# Shaping a nanobody against the phosphatase KdsC

A tyrosine on a strand, with helices and loops around it, marks this site on 3-deoxy-D-manno-octulosonate 8-phosphate phosphatase KdsC from Eubacteriales. The binder is a nanobody, numbered sequentially along its chain. Every structure and verdict here comes from computation, not experiment.

Target sequence: MSFKLLVMDVDGTLTDGKIYITEKGEAFKAFDVKDGYGIKNILHNIGMKSAIITGRISEIVERRAQELEVDWVYQGVADKRECLQNLMDKHRYTKEEVIYVGDDLNDLECMQMAGYSCCPADAHERIKEIADYVAGKCGGAGAVREVIDMLNAKEYREQGGLK

Starting nanobody: QVQLQESGGGLVQAGGSLRLSCAASGRTSGLRAMAWFRQTPGKEREFVAAILLLKGTKLYADSVKGRLTISRGNAKNTVSLQMNVLKPDDTAVYYCAASRNGDLFEYDYWGQGTQVTVSS

Modelled complex:
């Protein structure tokens, strides 16, 4: 019915999938500011919560998630499906209330669990085959914002007052 | 290219029921969503309901929740809209729509529409 929770992967979804590594570890990540505005501002206005589930551990992701006021952040996750199930059980989300945005095979099970699964234009071919929505924009280049804007369009057109 | 054909419209008294049907033909493989919209003269098309073709997830406008039900039809590439407890405000042309990328509100293919008229 109404979606309540947006769950996102990071690498390849909020980023373009490149990782920048030095001998001292992760150097940096590049995020799209349009995704940031969507997560921080637009989701609040349409009554949705946000979550990140990622297999990697990154202080950069922690800082970005805090800046964007992401409601739940799970890093170092070995089994994304189990993590998503636990999140949904704890906060009483039904499948029909959940959107999952992912880009590669380790997102497959979460995308199957969610009521609406989305992927960037440059997602793995198999992910694109099973996604309910395939964005026109790429990971780290506005794909997540495109999903958020789509969710906002109904209220924008119907309510006339949401800005 | 996809062609959509609606059927089942007509005149009905308030409180009555109708079942609309939409059949998709042509290059239908890869469609991800089908939906119903409605339009009264002088107004923009209004979203009514959608179904995600891969998962069967159903979405409804708040104005129709509990009275209108979208479902898969008996034939492949067919969806239906069961309309119960109809009100005069439900009078409109009902359009079927289909989407390849799965967008819930912007659709690639549209039918010609079928008139539903609810008399008081």

The target's Tyr116 lies against the binder's Leu52 in CDR2 and Leu104 in CDR3, and hydrogen-bonds to the backbone of binder Gly102. Each mutant is built on the baseline, the best design so far, and compared with it.

## The CDR3 and CDR2 contacts

Does binding survive D103H intact? Prediction: yes, and it improves. In CDR3, both aspartate and histidine rest against the target's Tyr133 and Met150, so the contacts alone do not explain the gain. A largely neutral ring may suit these aromatic and sulfur-bearing neighbours better than a carboxylate. His103 joins the baseline.

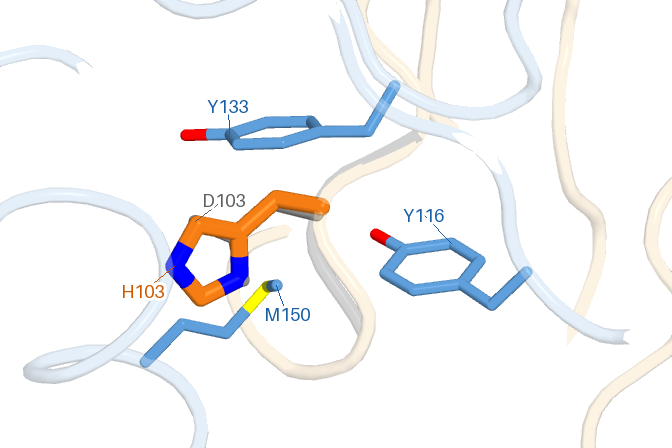
D103H beside target Tyr116, Tyr133 and Met150, with the old side chain gray, the new one orange and target residues blue. Dashes in these pictures mark polar contacts in a single prediction; the text counts only contacts that most of the models share.

How does K55Q change binding? Prediction: it leaves it about as it is. The CDR2 lysine forms a salt bridge with target Asp132 and hydrogen-bonds to Ser117 and the backbone of Met111 and Ala114. Glutamine gives up the salt bridge but hydrogen-bonds to Asp132, Lys95 and the Ala114 backbone, which apparently compensates. The baseline keeps lysine.

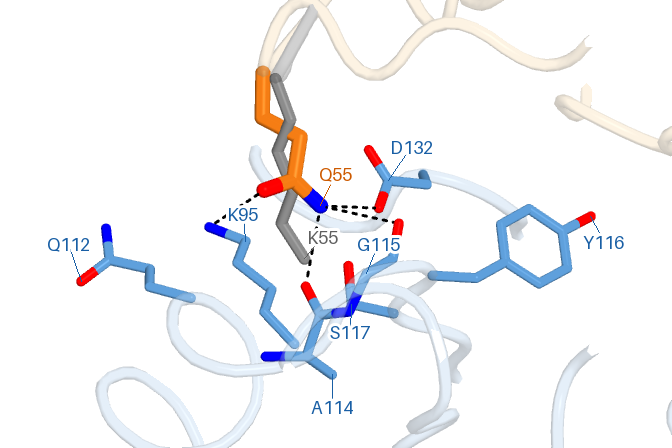
K55Q among target Lys95, Ala114, Ser117 and Asp132.

Is L104Y a stronger or weaker binder than the baseline? Prediction: much weaker. Leucine nestles against target Tyr116 and Met150. Tyrosine keeps Met150 and reaches Phe3 and Lys154, but trades its packing on Tyr116 for a hydrogen bond from its own backbone. The larger, more polar ring probably fits this spot poorly, and leucine stays.

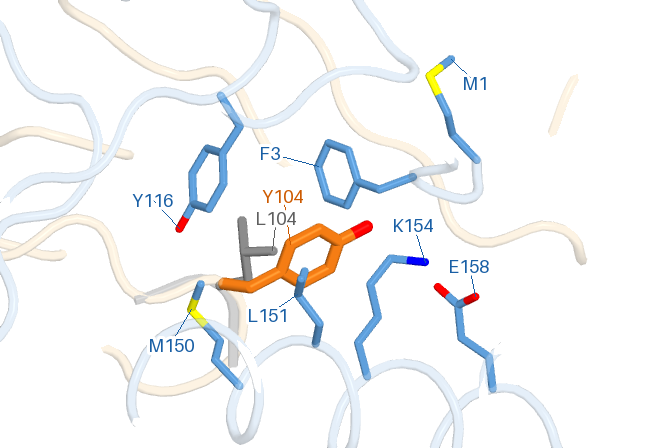
L104Y with target Phe3, Tyr116, Met150 and Lys154.

What is the outcome of L54K/K55R in CDR2? Prediction: improved binding. Position 54 exchanges packing on target Ile130 for a hydrogen bond to the Glu129 backbone. Arg55 keeps the Asp132 salt bridge and bonds to the backbone of Met111, Gln112, Ala114 and Gly115, despite the like charge of target Lys95 nearby. Arginine's broad head is well suited to clustered carbonyls, though neither replacement can be credited alone. Both are carried forward.

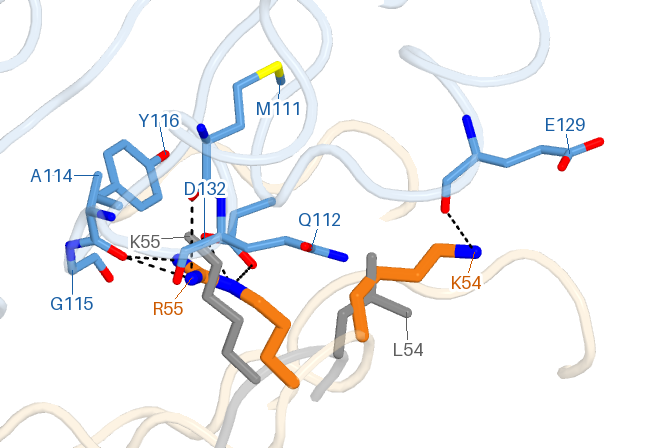
L54K/K55R with target Met111, Gln112, Ala114, Gly115, Glu129 and Asp132.

## Around the target's Tyr116 and Tyr133

Should N101E/G102T/L104F/F105L be avoided? Prediction: yes, binding drops sharply. In the baseline, this CDR3 stretch touches target Tyr133, Val134, Tyr116 and Met150, with Phe105 against Met1, Glu155 and Tyr156. The mutant finds no reliable placement, so the loss cannot be traced to any one replacement. The baseline stands.

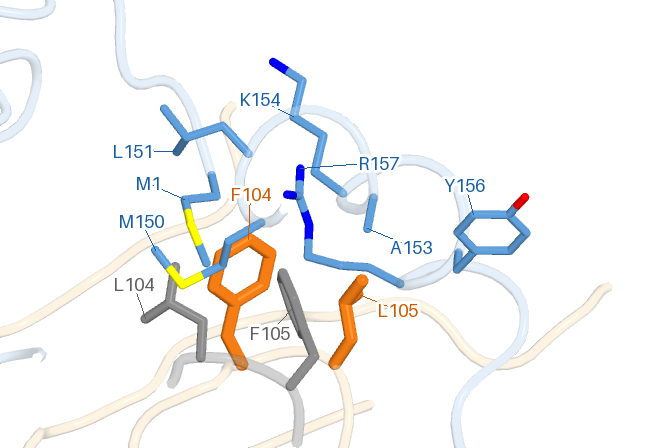
L104F and F105L near target Met1, Met150 and Tyr156.

Is L52A/L104W beneficial, detrimental or neutral? Prediction: detrimental. Alanine keeps position 52 against target Asp132 but no longer reaches Tyr116. Tryptophan hydrogen-bonds to Tyr116 and spreads onto Phe3, Leu151 and Tyr156, while binder Phe47, Leu59 and Tyr60 lose target Met1. Broader contact at one position evidently need not improve the whole interface. Neither replacement is kept.

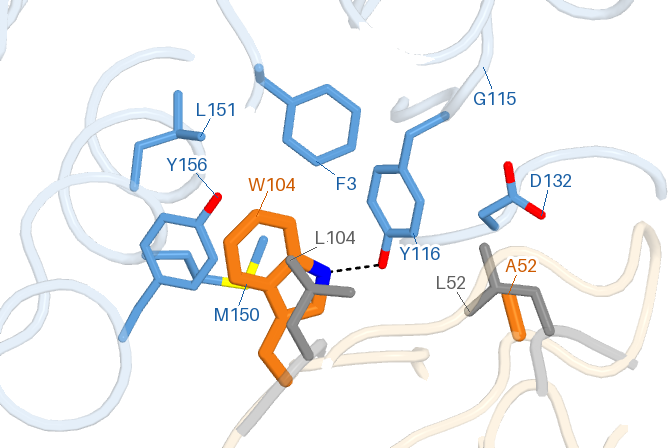
L52A/L104W with target Phe3, Tyr116, Asp132, Leu151 and Tyr156.

Does binding survive L52M/T57L/N101Y/G102R intact? Prediction: no, it weakens greatly. Binder Thr57 only grazes target Gly115, but Leu52 and Gly102 contact Tyr116, and Asn101 pairs its backbone with Val134. No dependable complex emerges for the mutant. Crowding by the large side chains at 101 and 102 is plausible but untested, and the mutant is set aside.

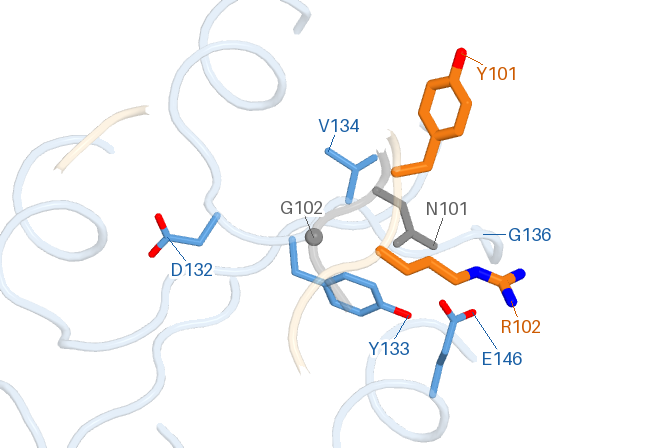
N101Y and G102R, laid onto the baseline's pose, near target Asp132, Tyr133 and Val134.

How does R32T/F105H change binding? Prediction: it erodes it severely. Arg32 in CDR1 bonds to the backbone of target Lys128 and Ala131 and leans on Val134, whereas the short threonine makes no lasting contact. His105 retains Glu155 and Tyr156 but leaves Met1. Binder Lys54 takes over the arginine's backbone partners, yet Asn101 loses Tyr133 and Val134. Either replacement could be responsible, and both are dropped.

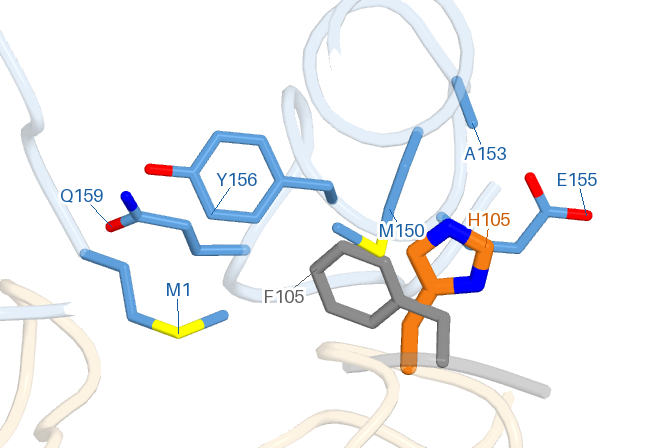
F105H with target Met1, Ala153, Glu155 and Tyr156.

## The rim and the polar contacts

Is G30S/T57I/K58T/R100E stronger or weaker than the baseline? Prediction: stronger. Binder positions 30, 58 and 100 make no steady target contact before or after. Ile57 just brushes target Lys95 and Gly115, and binder Arg55 loses its bond to Gly115. These contacts do not account for the gain, which might reflect loop shape or reduced positive charge. The whole set enters the baseline.

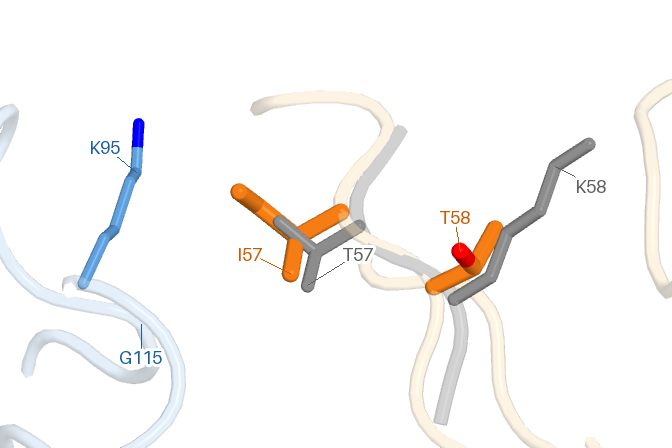
T57I and K58T near target Lys95 and Gly115.

What is the outcome of R55S? Prediction: impaired binding. Serine still hydrogen-bonds to target Asp132, but the salt bridge and the bonds to the Met111, Gln112 and Ala114 backbone disappear. Since uncharged glutamine roughly matched lysine earlier, reach probably matters more here than charge. Arginine remains.

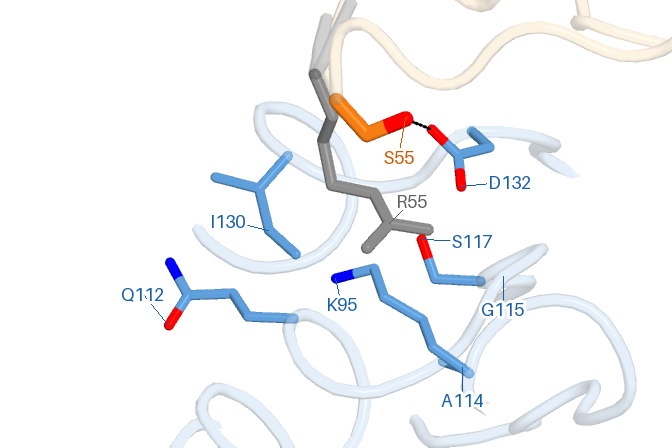
R55S with target Gln112, Ala114 and Asp132.

Should N101D be avoided? Prediction: yes, binding drops. Like asparagine, aspartate lies on target Tyr133 and pairs its backbone with Val134, although binder Ala61 loses touch with target Gln159 elsewhere. The local contacts offer no explanation. Because the shape hardly changes, the likely cost is a negative charge beside Tyr133, echoing the result at position 103. Asn101 stays.

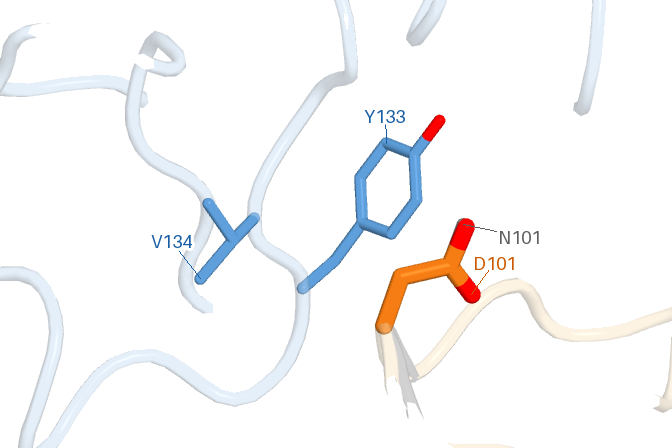
N101D beside target Tyr133 and Val134.

## The aromatic surface and the target's C-terminal helix

Is R32P/L52A/G102S/L104F beneficial, detrimental or neutral? Prediction: strongly detrimental. These replacements remove binder Arg32's hydrogen-bonding side chain and alter Leu52, Gly102 and Leu104, all partners of target Tyr116. The mutant cannot be placed with confidence, so the cause remains open and the baseline is unchanged.

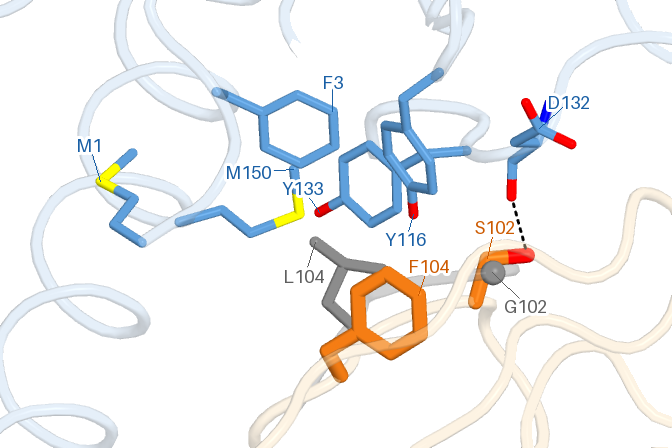
G102S and L104F around target Tyr116, Tyr133 and Met150.

Does binding survive R32L/N101A/H103N/F105V intact? Prediction: no, it weakens greatly. Ala101 and Asn103 preserve their predecessors' contacts. Leu32, however, cannot make arginine's hydrogen bonds and only skims target Ala131, Asp132 and Val134. Val105 gains Ala153 but loses Met1 and Gln159, and binder Glu44 loses its salt bridge with target Lys154. Positions 32 and 105 are the likelier causes, though neither is isolated. Nothing carries forward.

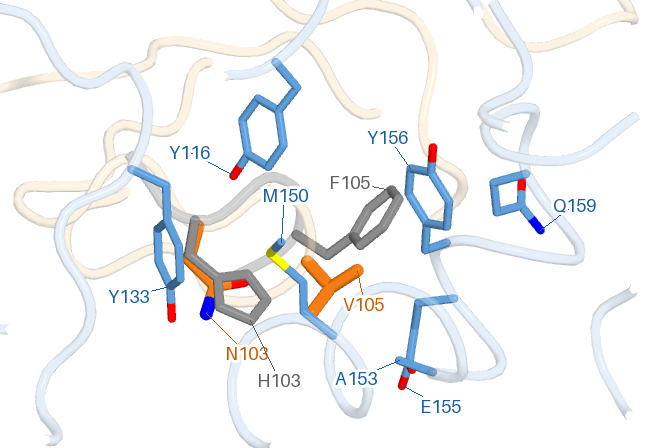
H103N and F105V with target Tyr133, Met150, Ala153 and Tyr156.

How does L52V/F105L change binding? Prediction: it erodes it severely. Val52 still meets target Tyr116 and Asp132. Phe105 spans Met1, Met150, Glu155, Tyr156 and Gln159, but leucine retains only Tyr156. This suggests that the broad ring holds a surface that a smaller side chain cannot, although the valine may contribute to the loss. The baseline is retained.

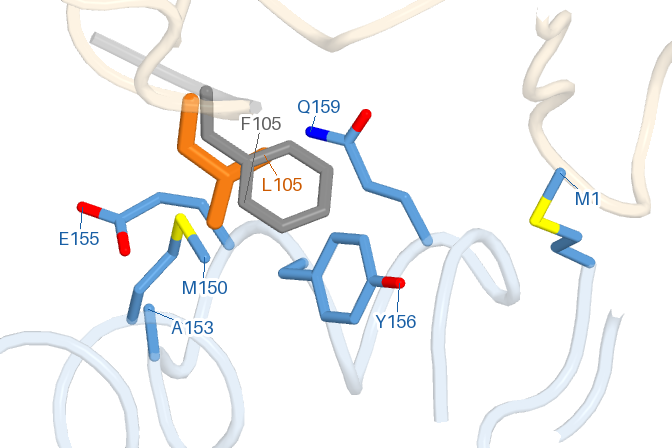
F105L with target Met1, Met150, Glu155, Tyr156 and Gln159.

Is H103F/F105V stronger or weaker than the baseline? Prediction: much weaker. The nanobody shifts on the target. Position 103 moves from target Tyr133 and Met150 to Phe3 and Tyr116, while Val105 abandons the phenylalanine's partners for Tyr133. CDR3 seems to lose its seating, so this is no clean test of phenylalanine at 103. The pair is not adopted.

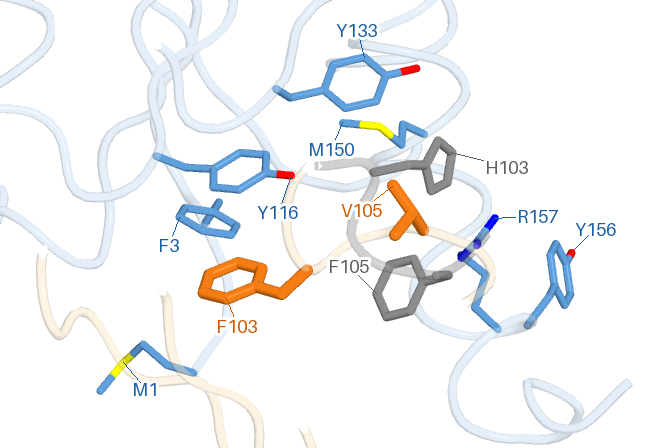
H103F/F105V among target Phe3, Tyr116, Tyr133, Met150 and Tyr156.

## What this surface asks of a binder

The best design carries G30S/L54K/K55R/T57I/K58T/R100E/D103H. It has a confidently modelled interface and is predicted to bind far better than the starting nanobody.

Final sequence: QVQLQESGGGLVQAGGSLRLSCAASGRTSSLRAMAWFRQTPGKEREFVAAILLKRGITLYADSVKGRLTISRGNAKNTVSLQMNVLKPDDTAVYYCAASENGHLFEYDYWGQGTQVTVSS

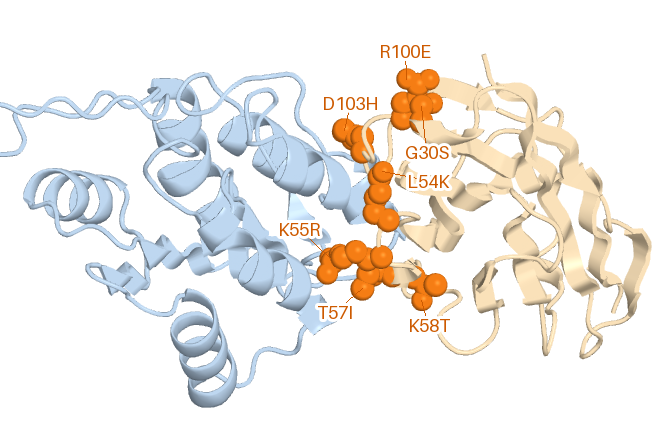
The final complex, with the target pale blue, the binder pale orange and side chains that differ from the start as orange spheres.

The predictions favor a long hydrogen-bond donor at binder position 55, reaching target Asp132 and the backbone around Ala114. Arginine serves there, together with Lys54 beside target Glu129. Beside target Tyr133, they favor largely neutral polar residues, Asn101 and His103, over aspartate. Around target Tyr116, they favor Leu104 over tyrosine and support keeping Leu52 and Gly102.

They also support retaining binder Arg32 against the target's Lys128 and Ala131 backbone, and Phe105 across its Met1, Met150 and Tyr156. Every mutant altering position 32, 52, 102 or 105 fares worse, though always with other replacements present. The changes to avoid, on these predictions, are a short side chain at 55, negative charge at 101 or 103, added bulk at 104, and loss of the arginine at 32 or the phenyl ring at 105.